Engineer: The target is a CoA-binding protein from Ignavibacteriota, possibly just one domain of it: MNYCEILKDAKTIAVVGLSTNPNKTSRNIARYLVAAGYKVYGVNPACKERELDGIPVFENLKEIPEKIDIVDVFRRSEDIPQIIPDVININPKVLWLQLGIKNDEAVKPISKKGITVVQDECIYIQHNNCY

The starting binder is a nanobody: QVQLVETGGGLVQAGGSLRLSCAASGSTSRLNKMGWFRQAPGKEREFVATILFLLGITYYADSVKGRFTISRDNGKNMVYLQMHSLKPEDTAIYYCAAKVLGRSPPKGFYDYWGQGTQVTVSS

Predicted complex (target, then binder):
Amino acid sequence: MNYCEILKDAKTIAVVGLSTNPNKTSRNIARYLVAAGYKVYGVNPACKERELDGIPVFENLKEIPEKIDIVDVFRRSEDIPQIIPDVININPKVLWLQLGIKNDEAVKPISKKGITVVQDECIYIQHNNCY
Amino acid sequence: QVQLVETGGGLVQAGGSLRLSCAASGSTSRLNKMGWFRQAPGKEREFVATILFLLGITYYADSVKGRFTISRDNGKNMVYLQMHSLKPEDTAIYYCAAKVLGRSPPKGFYDYWGQGTQVTVSS
């Protein structure tokens, strides 16, 4: 897997599970990605705010008003099946499941569609290896 | 821009300990990581240790694992290299290095370098 090629090619990132708690890893990594020059969107159906840290927040992936290159996921492995239909619908270049998140069964339809799947990897660590 | 100043070098007997400090000043709000490199006479500069600022993740060269510890003061632009069980082979000029976050094409893994501090380990 060439993580550096993926990260250098991407412009837009949707962070699924962007926490309302400013101290959570999803928030820290989202802020990092903004500072690194990506256009970042958040997805959190429980969030009442329209933005967190200046990042626009939507209820679901389909509401994001532009093409997404990387879907970056901070959801429990057992919750991954819930997002698969939306990921297929928006057809990103990459589905990226963060460190500690893996569901081989759930991601099979994503791989069959030709979308690159990354599992159990920290996007922050991989970005630092490239930049 | 960013200026880096190393302190704490000196002469120490084999088996001894030393702590190096690196102070970063200037436009430091976008610092992403800092690290230590060393260069012995007639050799190429080699990696020693790095700390990534956001999550505090550390990496070490194999030759120093278990003997050296890199750390950072929270909320300060100070990075330390605690060195234990020093060997004559650790004798080198130690350089502090820093990387600021950006989307510019990489010039290398580090943008700024200090002047270095001498560490000499006698047998």

How does it sit?

Analyst: All structures and binding effects here are computed, not measured. Numbering runs sequentially along each chain, without an antibody scheme. In CDR2, Leu52, Leu54, Leu55 and Ile57 gather around the target's helical Tyr124. In CDR3, Leu101 lies against target Tyr32, Ala35 and Ala36, while Arg103 reaches the stretch through Tyr38. In CDR1, Arg30 hydrogen-bonds to the target's Ala35 backbone, and Asn32 to its Asn128.

Engineer: What does Leu54Pro/Gly102Val/Arg103Ser do?

Analyst: Leu54 contacts target Asn28, Ile29, Tyr32 and Tyr124, with a backbone hydrogen bond to Tyr124. Gly102 grazes target Ala36 and Tyr131, and Arg103 hydrogen-bonds to target Ala10 and Tyr38. The mutant is a predicted loss, with no reliable placement. Proline lacks a backbone NH and restricts the loop, which might disrupt CDR2, but the edits aren't separated.

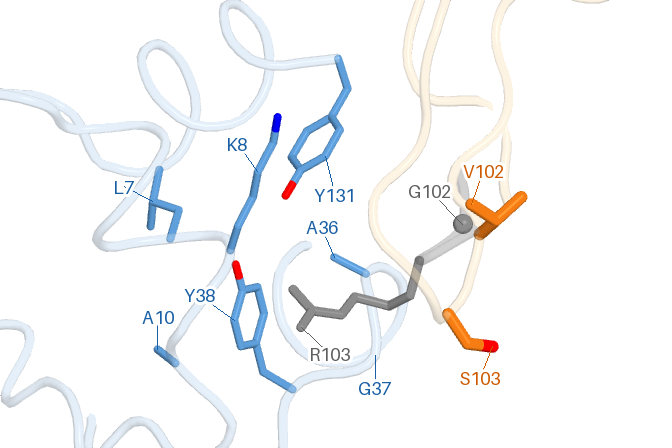
Arg103Ser and Gly102Val near target Ala10, Ala36 and Tyr38, with old side chains gray, new ones orange and target residues blue. Only one of the repeated predictions is pictured each time, with dashes for its possible hydrogen bonds; some don't hold up in repeat predictions, and the text doesn't count them.

Engineer: And Arg103Pro/Pro106Ser?

Analyst: Arg103 holds those hydrogen bonds, and Pro106, also in CDR3, brushes target Cys130. Predicted binding is about unchanged. Neither replacement keeps a steady contact, and Arg30 loses its bond, but binder Phe109 meets target Tyr131. Arg103 appears dispensable here.

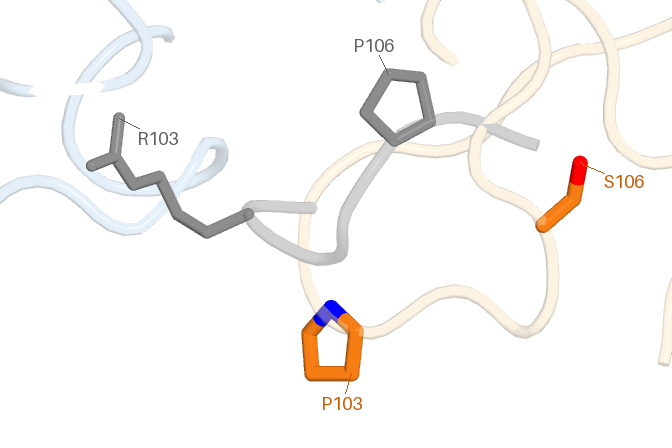
Arg103Pro and Pro106Ser, with the old binder laid onto the new pose.

Engineer: What about Gly102Ile alone?

Analyst: Gly102 only skims target Ala36 and Tyr131. The prediction stays level. Ile102 still just grazes Ala36, while binder Pro106 gains Tyr131 and Arg103 lets go of Ala36 and Tyr38. The added bulk apparently finds little to fill.

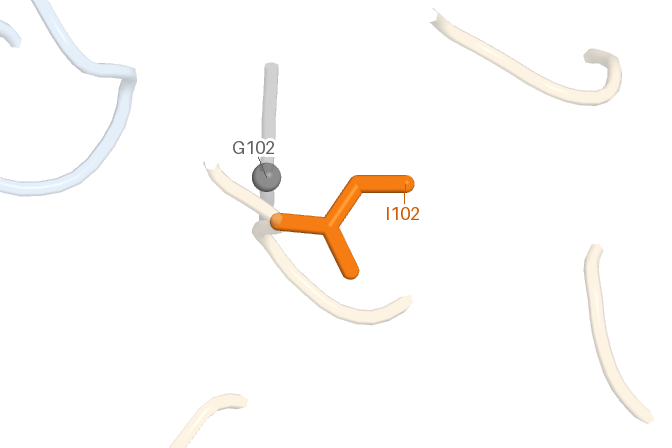
A close-up of Gly102Ile.

Engineer: How does Leu52Tyr/Pro106Asp fare?

Analyst: Leu52 rests against target Tyr124 and Asn128, and Pro106 lightly meets Cys130. This is a predicted loss, and no dependable pose emerges. A tyrosine ring may crowd the space that leucine fits, though the new charge could also matter.

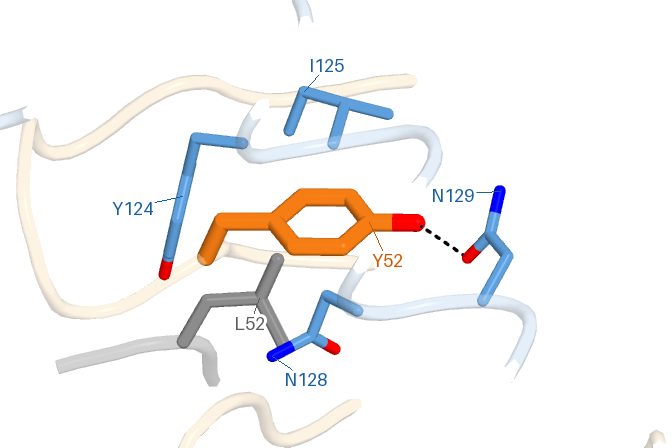
Leu52Tyr beside target Tyr124, Ile125 and Asn128.

Engineer: And Leu52Ile/Leu54Asn/Pro106Ala?

Analyst: Both leucines touch target Tyr124, Leu54 also reaches Tyr32, and Pro106 is peripheral. The model gives a loss, leaving the pose uncertain. Polar asparagine plausibly suits that aromatic surface poorly, and isoleucine branches differently from leucine, so either could contribute.

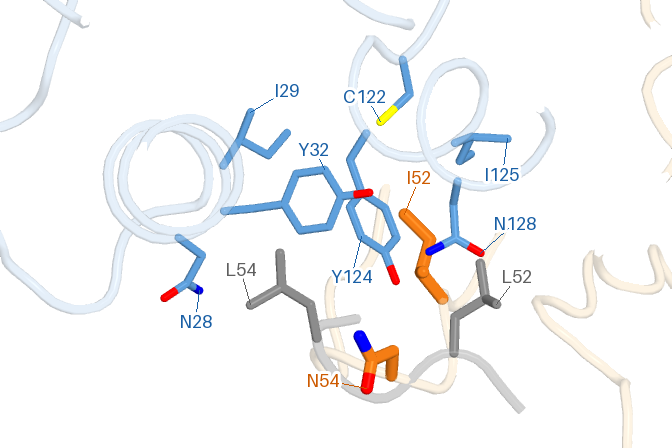
Leu54Asn and Leu52Ile near target Tyr32, Tyr124 and Asn128.

Engineer: What happens with Tyr59Thr/Lys99Met/Arg103Tyr?

Analyst: Tyr59 in CDR2 brushes target Ile125, Lys99 in CDR3 brushes Tyr131, and Arg103 bonds to Ala10 and Tyr38. A loss is predicted, without a trustworthy pose. The old contacts don't explain it well, since Arg103 has already proved replaceable in the model.

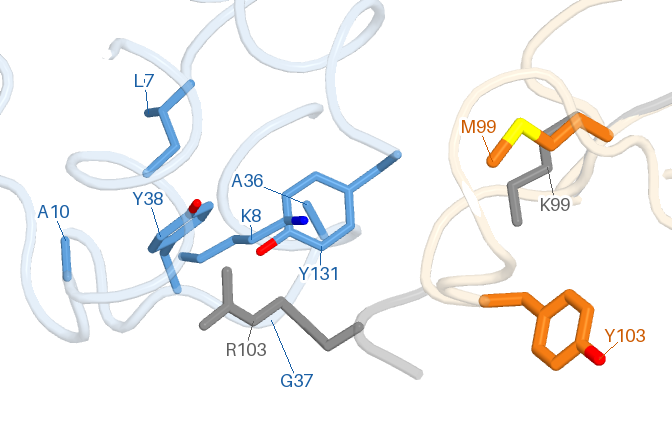
Arg103Tyr and Lys99Met, laid onto the earlier pose, near target Ala10, Tyr38 and Tyr131.

Engineer: And Asn32Leu/Phe53Leu/Tyr59Trp?

Analyst: Binder Asn32 hydrogen-bonds to target Asn128, while Phe53 and Tyr59 in CDR2 skim Tyr124 and Ile125 respectively. It comes out as a predicted loss, with no settled placement. Leucine's side chain cannot supply that hydrogen bond, which is one possible cause.

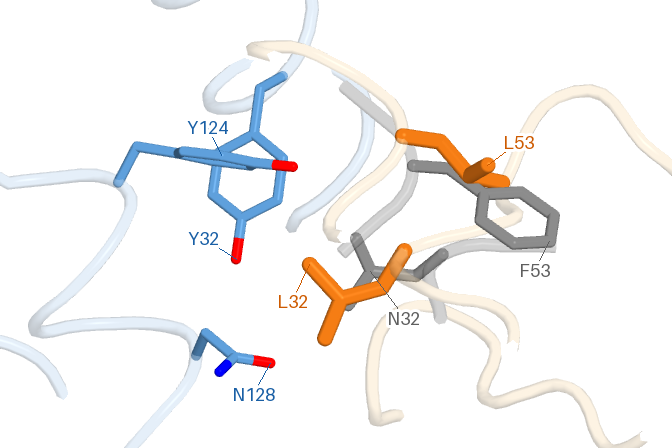
Asn32Leu and Phe53Leu near target Tyr32, Tyr124 and Asn128.

Engineer: What of Leu54Ile/Tyr110Lys?

Analyst: Leu54 sits among target Asn28, Ile29, Tyr32 and Tyr124, whereas Tyr110 in CDR3 has no lasting contact. The pair gives a predicted gain and becomes the parent sequence. The pose shifts. Ile54 keeps those neighbors except Ile29, and Lys110 stays clear. Binder Asn32 now touches target Tyr32 and hydrogen-bonds to Tyr124, while some contacts with Tyr124 and Ala36 drop away. The reseating may help, but neither edit can claim it alone.

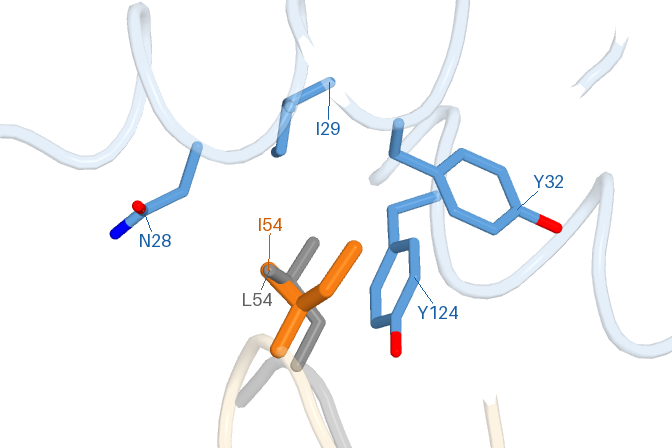
Leu54Ile among target Asn28, Ile29, Tyr32 and Tyr124.

Engineer: How about Arg30Leu/Leu52Met/Tyr59Ser?

Analyst: In this parent, Arg30 only grazes target Ala35, Leu52 contacts Tyr124 and Asn128, and Tyr59 skims Ile125. There is little predicted change. Met52 keeps leucine's partners, Leu30 still grazes Ala35, and Ser59 loses touch. Flexible, nonpolar methionine seems an adequate substitute, but the parent stays.

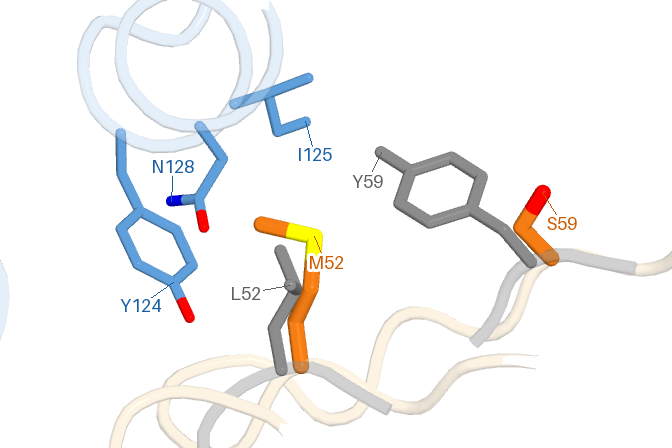
Leu52Met and Tyr59Ser near target Tyr124, Ile125 and Asn128.

Engineer: And Gly102Leu/Arg103Pro/Pro106Arg?

Analyst: Gly102 brushes target Ala35, and neither Arg103 nor Pro106 now holds a steady contact. The result is a predicted gain, and these edits carry forward. Arg106 lies against target Lys8 and forms a salt bridge with Asp9. Leu102 and Pro103 lightly touch the Ala35 region, binder Ser104 makes a backbone hydrogen bond with target Ala36, and Pro105 meets Tyr38. Charge pairing and a reshaped CDR3 could both contribute.

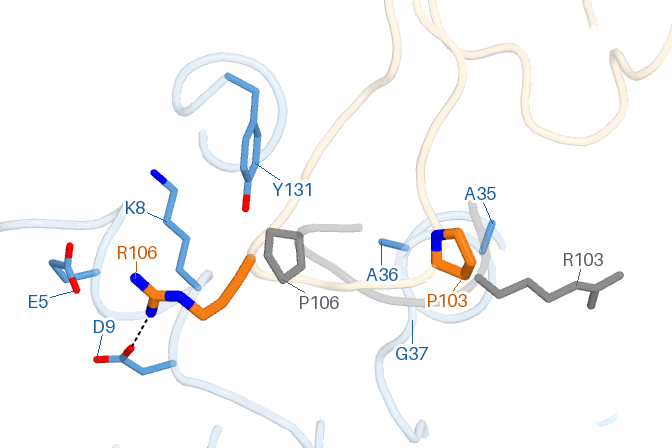
Pro106Arg and Arg103Pro near target Lys8, Asp9 and Ala36.

Engineer: What does Phe53Tyr/Ile54Leu do?

Analyst: Phe53 skims target Tyr124. Ile54 contacts Asn28, Tyr32 and Tyr124, its backbone bonding to Tyr124. The computed outcome is essentially a tie, so the parent remains. Leu54 keeps all that and regains Ile29, while Tyr53 stays marginal. Either aliphatic residue seems to suit position 54.

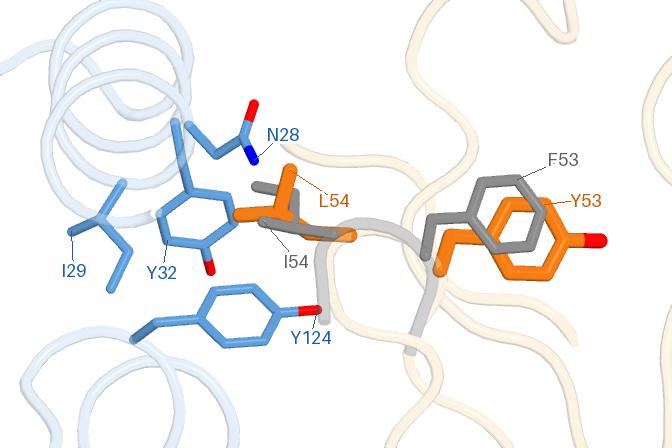
Ile54Leu and Phe53Tyr near target Asn28, Ile29, Tyr32 and Tyr124.

Engineer: And Phe53Lys/Ile54Leu/Pro103Leu?

Analyst: Phe53 and Ile54 sit as just described, and Pro103 grazes target Ala35, Ala36 and Gly37. Here the prediction is a loss. Leu54 reaches Ile29 but misses Tyr32, Lys53 and Leu103 touch only lightly, and binder Ser104 loses its backbone bond. Since Leu54 is tolerated alongside Tyr53, suspicion falls on the charge at 53 or the loss of proline's rigidity.

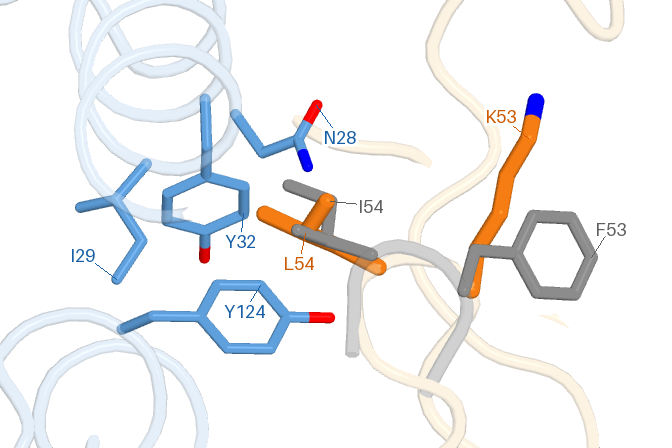
Ile54Leu and Phe53Lys near target Asn28, Ile29, Tyr32 and Tyr124.

Engineer: How does Leu102Gly/Ser104Phe/Arg106Gly compare?

Analyst: Leu102 brushes target Ala35 and Ala36, Ser104 bonds to the Ala36 backbone, and Arg106 pairs with Asp9. The model predicts a loss. Positions 104 and 106 disengage, binder Pro105 leaves target Tyr38 and Tyr131, and Phe109 leaves Asn128. The glycines may loosen the loop, besides costing the salt bridge.

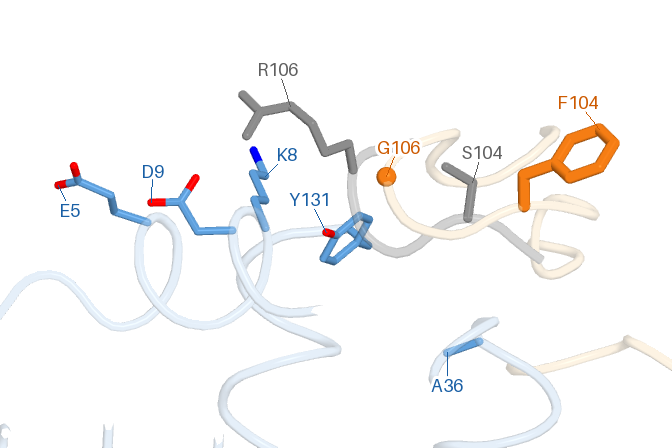
Arg106Gly and Ser104Phe near target Lys8, Asp9 and Ala36.

Engineer: And Pro103Arg/Ser104Thr/Arg106Pro?

Analyst: Pro103 skims target Ala35 through Gly37, Ser104 bonds to Ala36, and Arg106 engages Lys8 and Asp9. This mutant is a predicted loss. None of the replacements holds a contact, and binder Pro105 again releases target Tyr38 and Tyr131. That suggests Pro103, Arg106 or both help seat CDR3.

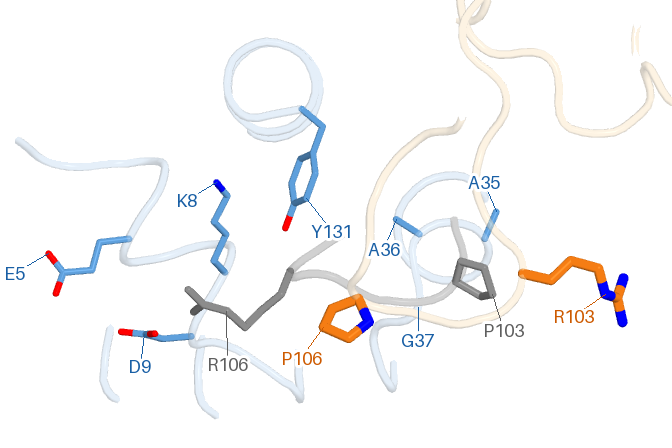
Arg106Pro and Pro103Arg near target Lys8, Asp9 and Ala36.

Engineer: What about Ser104Leu alone?

Analyst: Ser104 makes that backbone hydrogen bond with target Ala36. The edit brings a predicted gain and joins the parent sequence. Leu104 rests on target Gly37 instead, binder Lys107 reaches Tyr131, and Pro105 gives up its contacts. So the hydrogen bond is expendable. Glycine leaves its backbone exposed, and leucine may cover it well. Phenylalanine and threonine make no steady contact from here, though both come with other edits.

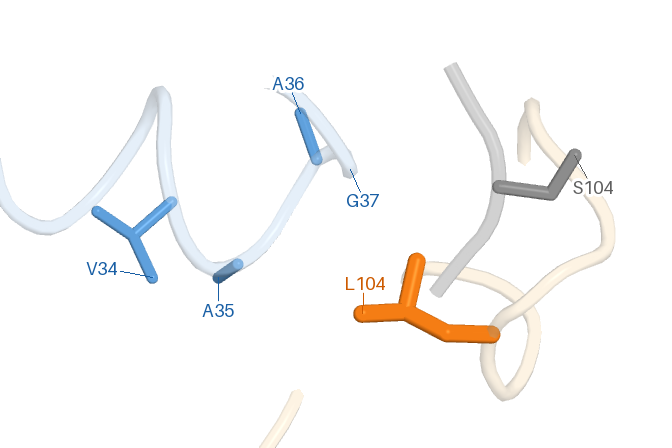
Ser104Leu near target Ala36 and Gly37, with the old binder laid onto the new pose.

Engineer: And Leu52Pro/Leu101Tyr?

Analyst: Leu52 contacts target Tyr124 and Asn128, and Leu101 lies against Tyr32, Ala35 and Ala36. The predicted loss is large, and no credible pose remains. Proline may distort CDR2, and tyrosine may be too bulky against the helix. Both nonpolar patches change together, so blame can't be divided.

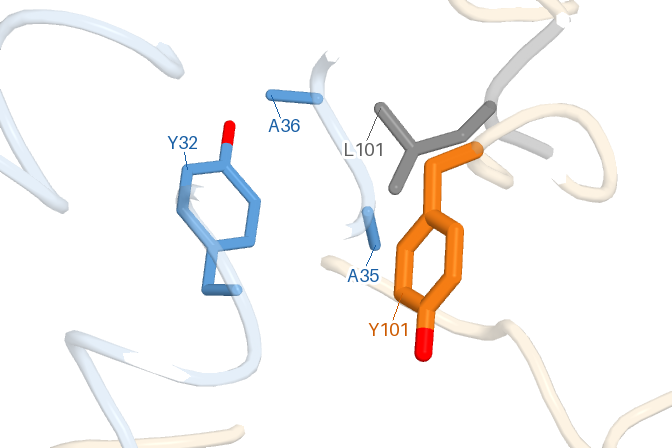
Leu101Tyr beside target Tyr32, Ala35 and Ala36.

Engineer: What does Lys33Ser/Gly56Asp/Asp111Glu give?

Analyst: Lys33 in CDR1 grazes target Asn128, while Gly56 in CDR2 and Asp111 in CDR3 have no steady partners. It gives a predicted gain and becomes the parent sequence. None of the new residues holds a contact, but binder Phe109 gains target Asn128 and Leu55 leaves Tyr124. The contacts don't clearly explain the improvement, which may be indirect.

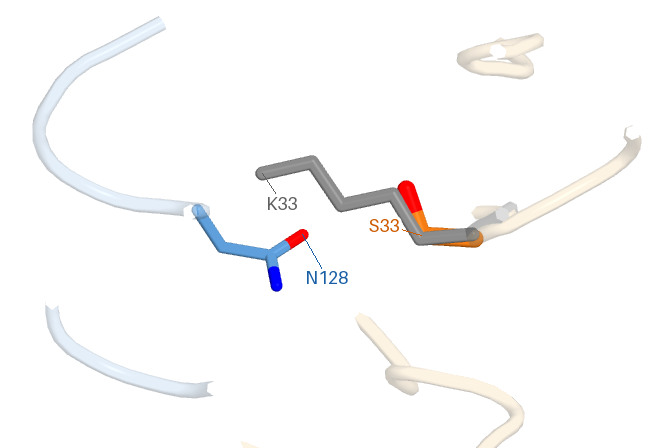
Lys33Ser near target Asn128.

Engineer: Which design is best overall?

Analyst: That one, with a large predicted gain over the start and a confidently modelled interface. It carries Lys33Ser/Leu54Ile/Gly56Asp/Gly102Leu/Arg103Pro/Ser104Leu/Pro106Arg/Tyr110Lys/Asp111Glu: QVQLVETGGGLVQAGGSLRLSCAASGSTSRLNSMGWFRQAPGKEREFVATILFILDITYYADSVKGRFTISRDNGKNMVYLQMHSLKPEDTAIYYCAAKVLLPLPRKGFKEYWGQGTQVTVSS

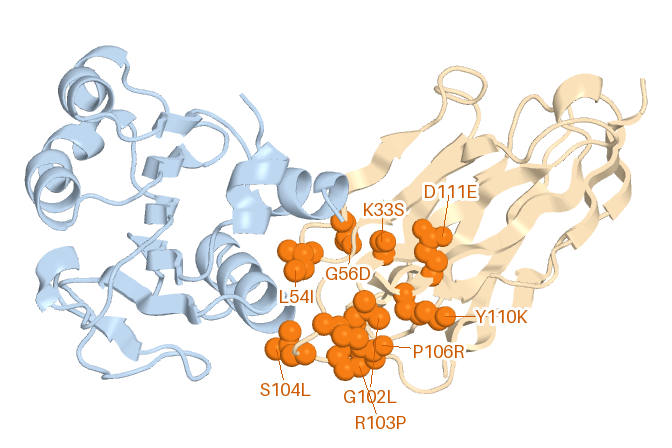
The final complex, with the target pale blue, the binder pale orange and side chains that differ from the start as orange spheres.

Engineer: So what does this target want from a binder?

Analyst: The predictions favor medium-sized nonpolar side chains against its helices. Around target Tyr124, that means leucine or methionine at binder position 52, isoleucine or leucine at 54, and Ile57 reaching toward Ile125. Leu101 covers target Tyr32, Ala35 and Ala36. Binder Asn32 supplies polar partners for target Tyr124 and Asn128.

At the edge, they favor leucine at 104 over target Gly37, the one gain traced to a single edit, with binder Lys107 and Phe109 against target Tyr131. Pro103 and Arg106 are worth keeping together, although the salt bridge to target Asp9 is not among the final contacts.

They disfavor mutants with proline at 52 or 54, tyrosine at 52 or 101, asparagine at 54, leucine at 32, or glycines replacing Leu102 and Arg106. Each of those warnings comes from combined edits, so it marks a risk without isolating a cause.